Redesigning a minibinder against a T7 gp14 family virion core protein

The starting design is a 72-residue minibinder with two helices. Its first helix lies along the target, a T7 gp14 family virion core protein from Noviherbaspirillum sp. L7-7A, and its second adds support.

Target sequence: MCEPASITLAITAASAAAGVAQQSAQASAQNKYNAKQRENSIIARNQNLSQIEVQKQQVSQQAGEKTFQNDLAAQKALSTAKVSAGENGVSGLSVDSLLGEIEASQMRYNTSVGANLTDNVNALNMQRENVQTSAVNQVSQLKTPQAPDYLGAALKIGGAYSTYQKAKQ

Starting design: SHIKKIIIIILLIAIIIFMNPAIKNLEDEIEALEELGDDSEEVKELKKELKKLRKEKDELEDLLEDVIEELQ

In silico complex, binder last:
């Protein structure tokens, strides 16, 4: 047979522990969801960063190819111009000016290729930064559940027990 | 009367056990943010909360030891 003081102790202690248990279960469900979303965000970031590094390699290789082909075209144009001038008996400043224009055109194109590569690499580096920032934002937006008041619950249980002891006397 | 003391001890142990997943989840959240290179104010606040929970767990463990000793 339960005394009134025993009933009060049981209700108070059980209520405090149940509150912690219920809040802990709610936090656990949220934390399991959050852990999965963090994992997905990290995987997506890593995949996107890897793709960006492949793209950087591709744009560098393409720039090298364009420069190489332009250098070959310029050497062919220079050789043709030199042969044509020799066959026509032309020399001096007029020939030098023509060869200079071919070499200047070669240099302008290669400079343009280099500038374009720099622009592409800068754009990819900005994308890399955006991928990183997006991953951080995705993880930071996940709401951390508020922890139960563990110490408060323990003190309520202790207080209820102390009250029970006084009532028994 | 000793039965009621034992029940109180069991409830205190249960509360301490519920603290373990909460501490681990904070540790995992902080670890993920640090893996991403995040050292923002939010990470610092999470570390402060983790330290608070660890301190509270130590206080509850001390309280439990005191209660167990009073059974003698």
């Amino acid at each position: 047979m339960c005394e009134p003081a025993s009933i009060t102790l049981a209700i108070t202690a059980a209520s405090a522990a149940a509150g912690v248990a219920q809040q802990s279960a709610q936090a656990s469900a949220q934390n399991k969801y959050n852990a999965k979303q963090r994992e997905n965000s990290i995987i997506a970031r890593n995949q996107n960063l890897s793709q960006i590094e492949v793209q950087k390699q591709q744009v560098s290789q393409q720039a090298g190819e364009k420069t190489f082909q332009n250098d070959l075209a310029a050497q062919k144009a220079l050789s043709t111009a030199k042969v044509s001038a020799g066959e026509n008996g032309v020399s001096g400043l007029s020939v030098d000016s023509l060869l200079g224009e071919i070499e200047a055109s070669q240099m302008r194109y290669n400079t343009s290729v280099g500038a374009n590569l720099t622009d592409n690499v800068n754009a990819l580096n900005m994308q890399r930064e955006n991928v990183q920032t997006s991953a951080v934002n995705q993880v930071s937006q996940l709401k951390t559940p508020q922890a139960p008041d563990y110490l408060g619950a323990a003190l309520k249980i202790g207080g209820a027990y102390s009250t029970y002891q006084k009532a028994k006397q | 009367s000793h039965i009621k003391k034992i029940i109180i001890i069991i409830l205190l142990i249960a509360i301490i056990i519920f603290m373990n997943p909460a501490i681990k989840n904070l540790e995992d959240e902080i670890e993920a943010l640090e893996e991403l290179g995040d050292d923002s104010e939010e990470v610092k606040e999470l570390k402060k909360e983790l330290k608070k929970l660890r301190k509270e767990k130590d206080e509850l463990e001390d309280l439990l030891e005191d209660v167990i000793e009073e059974l003698q």

All structures and binding outcomes here are computed, not measured.

The binder's Ile8, Leu11, Leu12 and Ile15 meet a nonpolar target surface that includes Tyr150, Ala154, Ile157 and Tyr161. Farther along, binder Leu36 sits among target Ile42, Val136 and Val139. Each trial makes swaps in the best binder so far, called the reference.

Trial 1. How is predicted binding affected by I8L/D28E?

Result: Negatively, so the starting design remains the reference. Leu8 touches target Ile157 and Tyr161 just as isoleucine does, while Glu28 turns a faint contact with target Arg38 into a salt bridge. These contacts do not explain the decline.

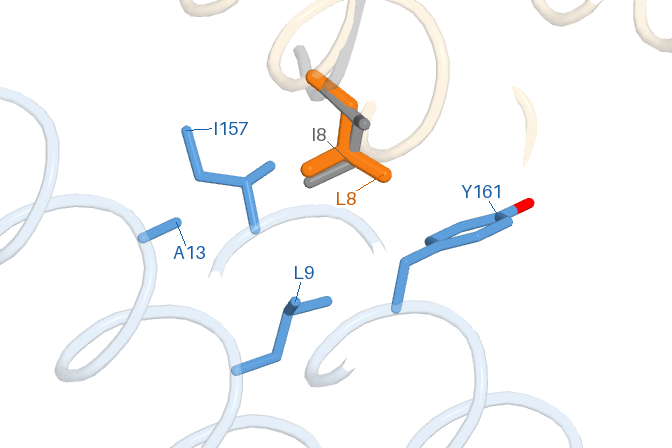
I8L near target Ile157 and Tyr161, with the old side chain gray, the new one orange and target residues blue. These views use one predicted model apiece and draw its polar contacts as dashes; the discussion ignores those that don't recur across predictions.

Trial 2. Would I15K/E35D be worth keeping for binding purposes?

Result: No, predicted binding declines sharply. The variant cannot be reliably placed on the target. In the reference, Ile15 rests against target Tyr150 and Ala153, while Glu35 only grazes target Ile42 and Arg45. Putting a charged lysine into a nonpolar contact is the likelier problem.

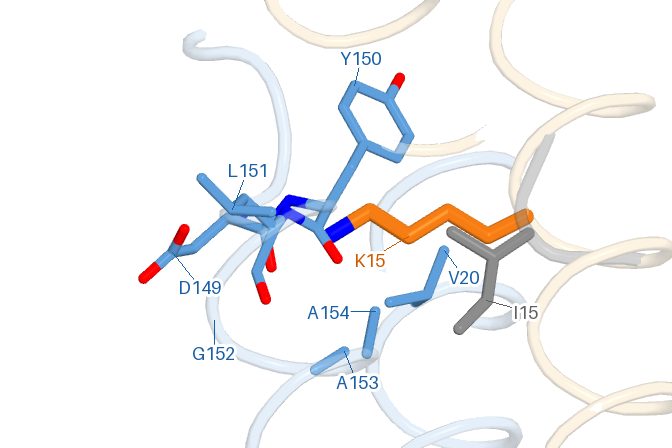
I15K laid onto the reference pose, near target Tyr150 and Ala153.

Trial 3. Is the I15L/E29A variant predicted to bind more strongly?

Result: No, it appears to bind more weakly. Leu15 keeps target Ala153 but trades Tyr150 for Val20 and Ala154. Ala29 loses glutamate's hydrogen bond to target Thr144 and most of its contact with Arg38. Either swap could be responsible.

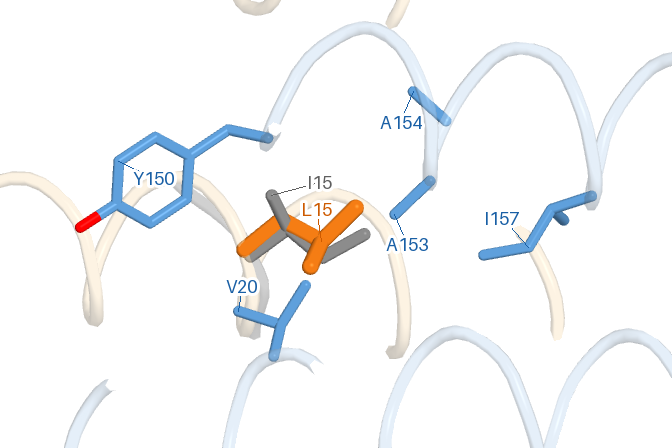
I15L among target Val20, Tyr150, Ala153 and Ala154.

Trial 4. With E35D/E56D, is modelled binding tightened or loosened?

Result: Tightened, and this becomes the reference. Both side chains shorten but keep their charge. Asp35 withdraws from target Ile42 and Arg45, while Asp56 exchanges a light touch on target Tyr150 for packing against Leu151, which may explain the gain. Finding E35D tolerated here also points to lysine as the trouble in trial 2.

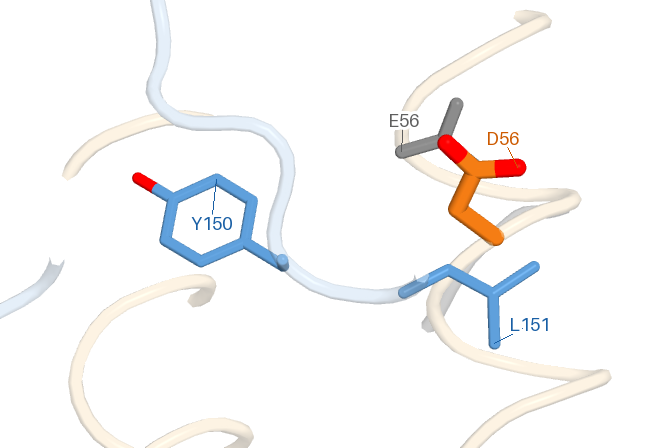
E56D beside target Tyr150 and Leu151.

Trial 5. What does A22I/L26G/L36I/L53F do to predicted binding?

Result: It weakens it greatly, leaving no dependable pose. In the reference, Ala22 and Leu26 hardly reach the target, Leu36 lies against target Arg45, Ala135, Val136 and Val139, and Leu53 meets target Tyr150. Reshaping those contacts could hurt, as could a flexible glycine within a helix.

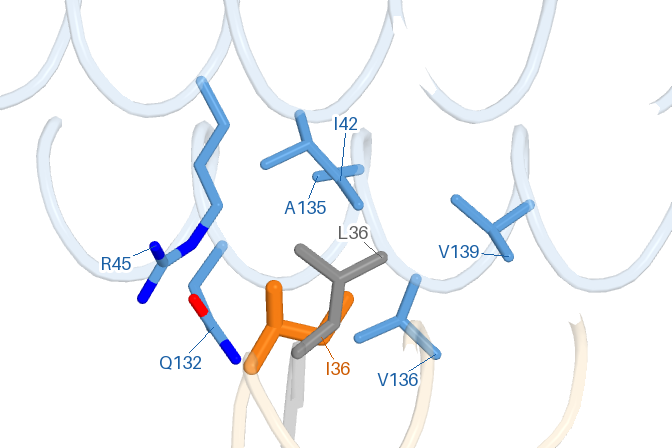
L36I near target Arg45, Ala135, Val136 and Val139.

Trial 6. If L11V/D38A were adopted, would binding benefit?

Result: No, predicted binding falls steeply, and the binder's placement becomes uncertain. Valine may be too short to span target Ala13 and Ile157 as Leu11 does. Alanine also cannot supply Asp38's hydrogen bond to target Ser140.

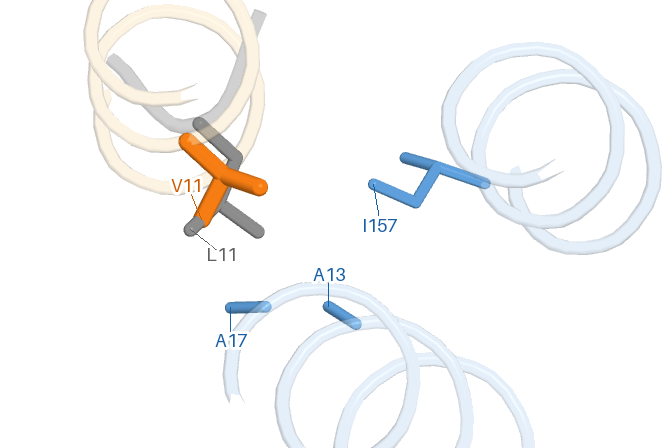
L11V near target Ala13, Ala17 and Ile157.

Trial 7. Is L46P/L53T expected to strengthen binding?

Result: No, the variant appears to bind far more weakly. Leu46 rests on target Thr144 and Leu53 on target Tyr150, and neither replacement holds a steady contact. Proline, which lacks a backbone hydrogen bond donor, may also disrupt the second helix.

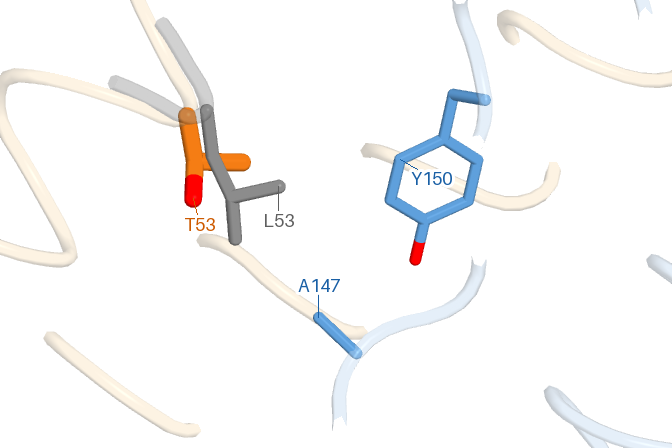
L53T near target Ala147 and Tyr150.

Trial 8. Does I8V/F18M tighten or loosen predicted binding?

Result: It tightens it, giving a new reference. The smaller Val8 still reaches target Ile157 and Tyr161. Met18 keeps phenylalanine's contacts with target Val20 and Ala21, though not Ser24. Slimmer side chains may settle more easily here, but no added contact accounts for the gain.

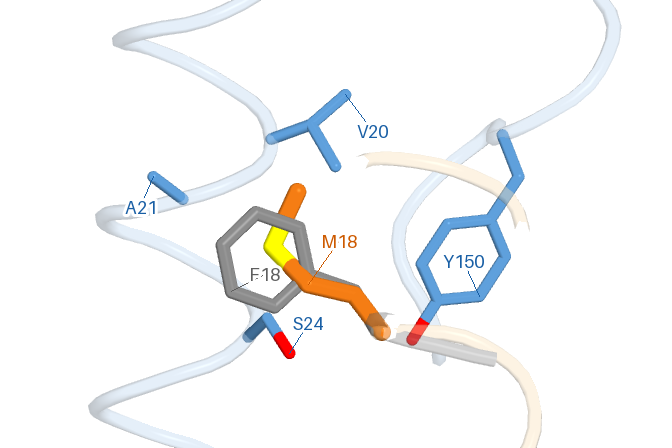
F18M beside target Val20, Ala21 and Ser24.

Trial 9. How does modelled binding respond to K4V/V8L/I15V/D38I?

Result: Very negatively. Val4 picks up target Tyr161 but loses lysine's contact with Leu9 and hydrogen bond to Ser6. The other swapped positions keep their partners, so the size of the drop is unexplained. Leu8 has now appeared in two weaker variants, hinting that it fits less well than valine.

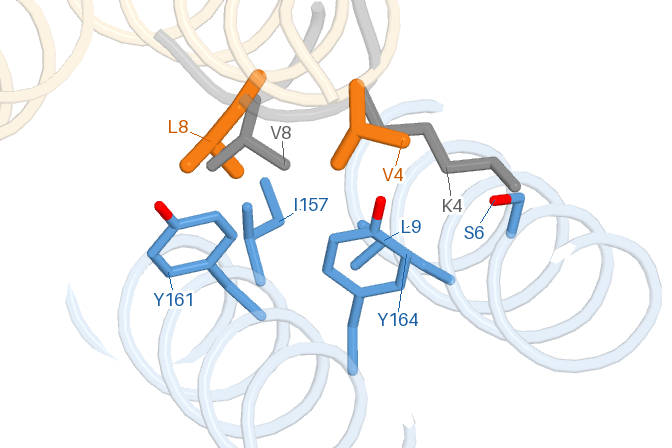
K4V/V8L near target Ser6, Leu9, Ile157, Tyr161 and Tyr164.

Trial 10. Would M18L/A22S/N25E/D38P be worth adopting?

Result: No, predicted binding is much weaker. Ser22 adds a hydrogen bond to its target neighbor Tyr150, and Glu25 bonds to target Ser28 and Asn31. However, Leu18 largely loses methionine's hold on target Val20 and Ala21, and Pro38 leaves target Val136. The new polar contacts seem not to repay the lost packing.

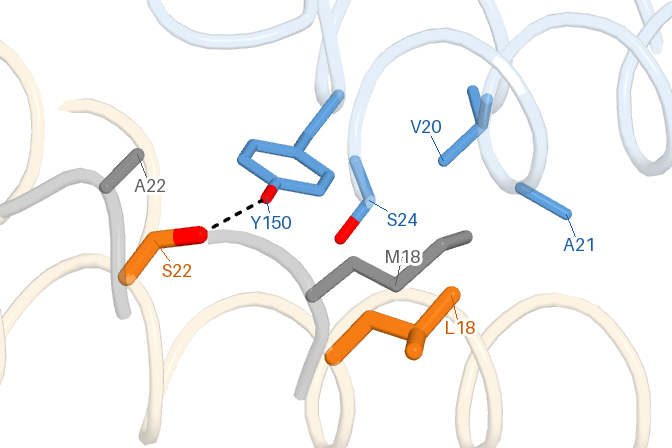
M18L/A22S near target Val20, Ala21 and Tyr150.

Trial 11. Is the K4P/I7M/I17K/L60V variant predicted to bind more strongly?

Result: Yes, it appears to, and it becomes the reference. Met7 reaches target Leu9 and Ala10, where isoleucine makes no lasting contact. Pro4 retains only target Tyr164, Val60 keeps target Leu151 and Ala154 but loses Tyr150, and position 17 stays off the interface. The binder's Val8, Leu12 and Ile15 also gain nonpolar contacts. Methionine's reach plausibly helps, though no swap is tested alone.

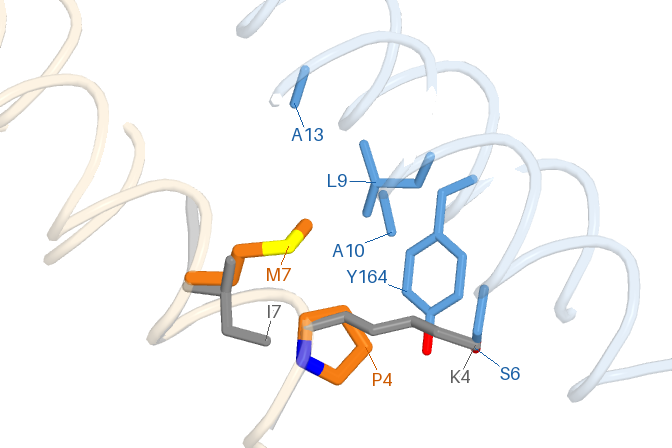
K4P/I7M near target Leu9, Ala10 and Tyr164.

Trial 12. With K5F/L36W, is binding tightened or loosened?

Result: Loosened, according to the prediction. Phe5 lies against target Tyr161 as lysine does. Trp36 spreads over more of the target, including Ser41 and Ile42, but loses leucine's contact with Arg45 and its backbone hydrogen bond to Gln132. Its bulk may shift the helix, since binder Met18 also parts from target Val20 and Ser24.

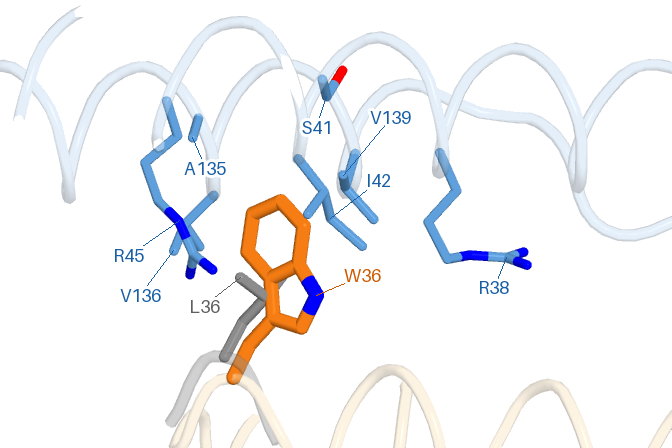
L36W among target Ser41, Ile42, Arg45 and Val139.

Trial 13. How is predicted binding affected by L12Y/K48A?

Result: It isn't, really, and the reference stands. Tyr12 keeps leucine's contacts with target Ala154 and Ile157 and adds hydrogen bonds to the backbone of Ala154 and Gly158. Lost packing at binder Val8, Leu63 and Val67 may offset these. Position 48 has no steady target contact either way.

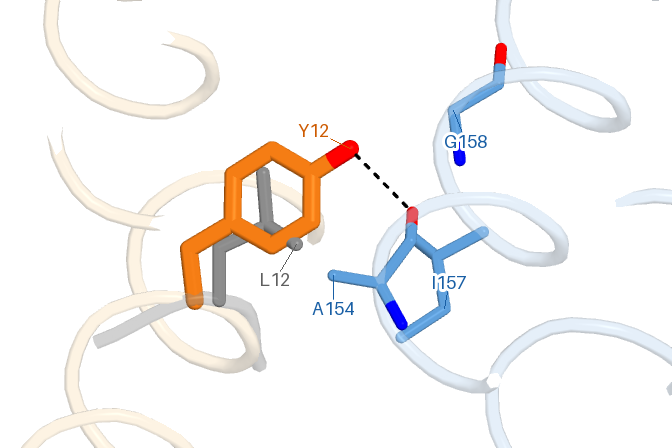
L12Y beside target Ala154, Ile157 and Gly158.

Trial 14. Is A32L/K52R worth keeping for binding purposes?

Result: Not especially; predicted binding barely changes, and the swaps are dropped. Leu32 settles against target Arg38, which alanine only brushes, while position 52 remains away from the target. Binder Glu29 also gains a salt bridge to that arginine, without evident benefit.

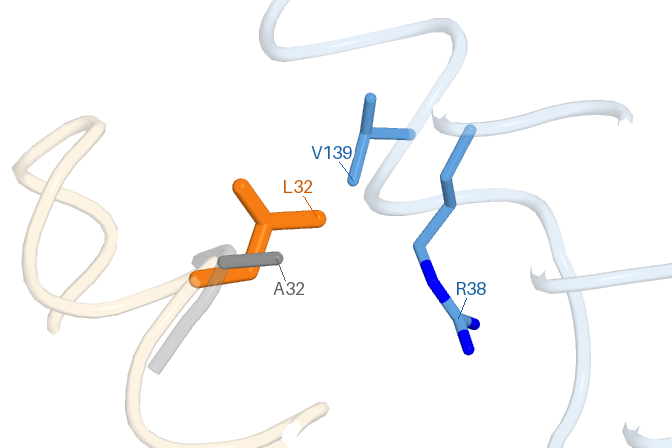
A32L near target Arg38 and Val139.

Trial 15. Is L12Y/D28Y predicted to give stronger binding?

Result: No, it appears comparable, so the reference stays. Tyr12 repeats its hydrogen bonds, with the same losses nearby, and Tyr28 just skims target Arg38, where aspartate has no steady contact. Two similar outcomes suggest that Tyr12 is simply tolerated.

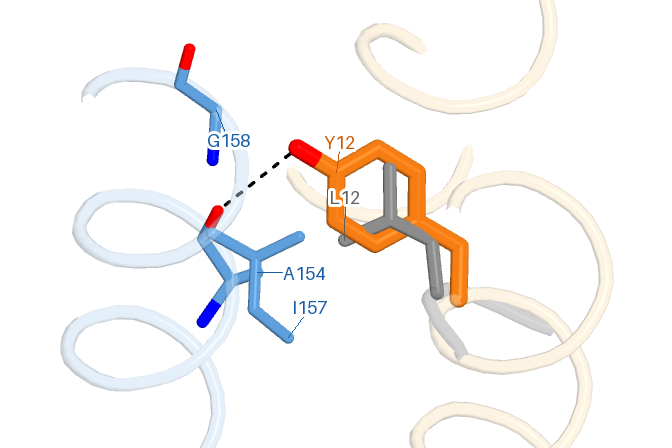
L12Y with target Ala154, Ile157 and Gly158.

Trial 16. With K5L/L26I, is modelled binding tighter or looser?

Result: Seemingly neither, and the swaps are not kept. Leu5 takes over lysine's contact with target Tyr161, suggesting that lysine's hydrocarbon stem already serves there. Ile26 gives up only a marginal touch on target Thr144.

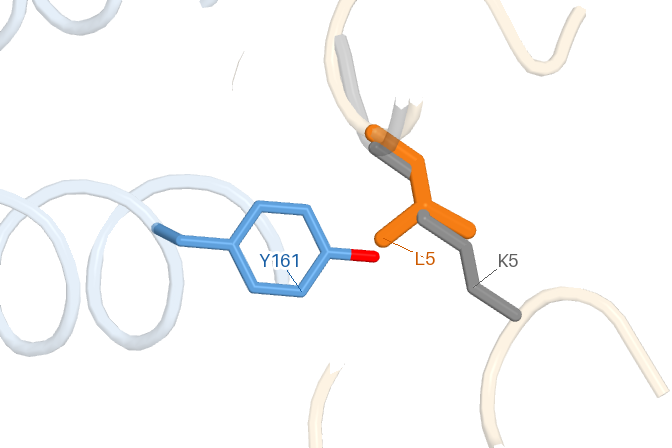
K5L beside target Tyr161.

The best design overall comes from trial 11 and carries K4P/I7M/I8V/I17K/F18M/E35D/E56D/L60V. It is predicted to bind far better than the start, with a confidently modelled interface.

Final design: SHIPKIMVIILLIAIIKMMNPAIKNLEDEIEALEDLGDDSEEVKELKKELKKLRKDKDEVEDLLEDVIEELQ

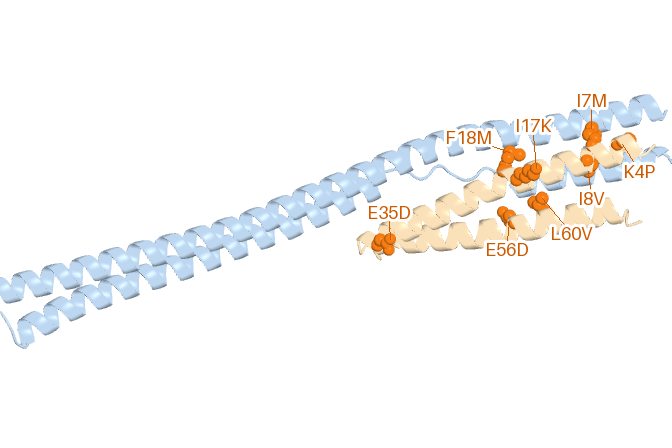
The final complex, with the target pale blue, the binder pale orange and side chains that differ from the start as orange spheres.

What does this target want from a binder? Because swaps come in groups, preferences at single positions are inferences. The predictions favor a stripe of moderately sized nonpolar side chains along the first helix: Met7 against target Leu9 and Ala10, Val8 against target Ile157 and Tyr161, Leu11 against target Ala13, Ile15 against target Tyr150, and Met18 against target Val20 and Ala21. Binder position 12 accepts leucine or tyrosine.

Farther along, they favor keeping Leu36 against target Val139, with Glu29 and Asp38 hydrogen bonding to target Thr144 and Ser140. The second helix contributes Leu46 and Leu53, along with the short Asp56 and Val60 beside target Leu151.

The predictions argue against charge at binder position 15, a shorter side chain at 11, great bulk at 36, and glycine or proline well inside a helix, although proline is accommodated at position 4. Extra hydrogen bonds and salt bridges to target Arg38 bring no reliable predicted gain, so preserving the nonpolar fit comes first.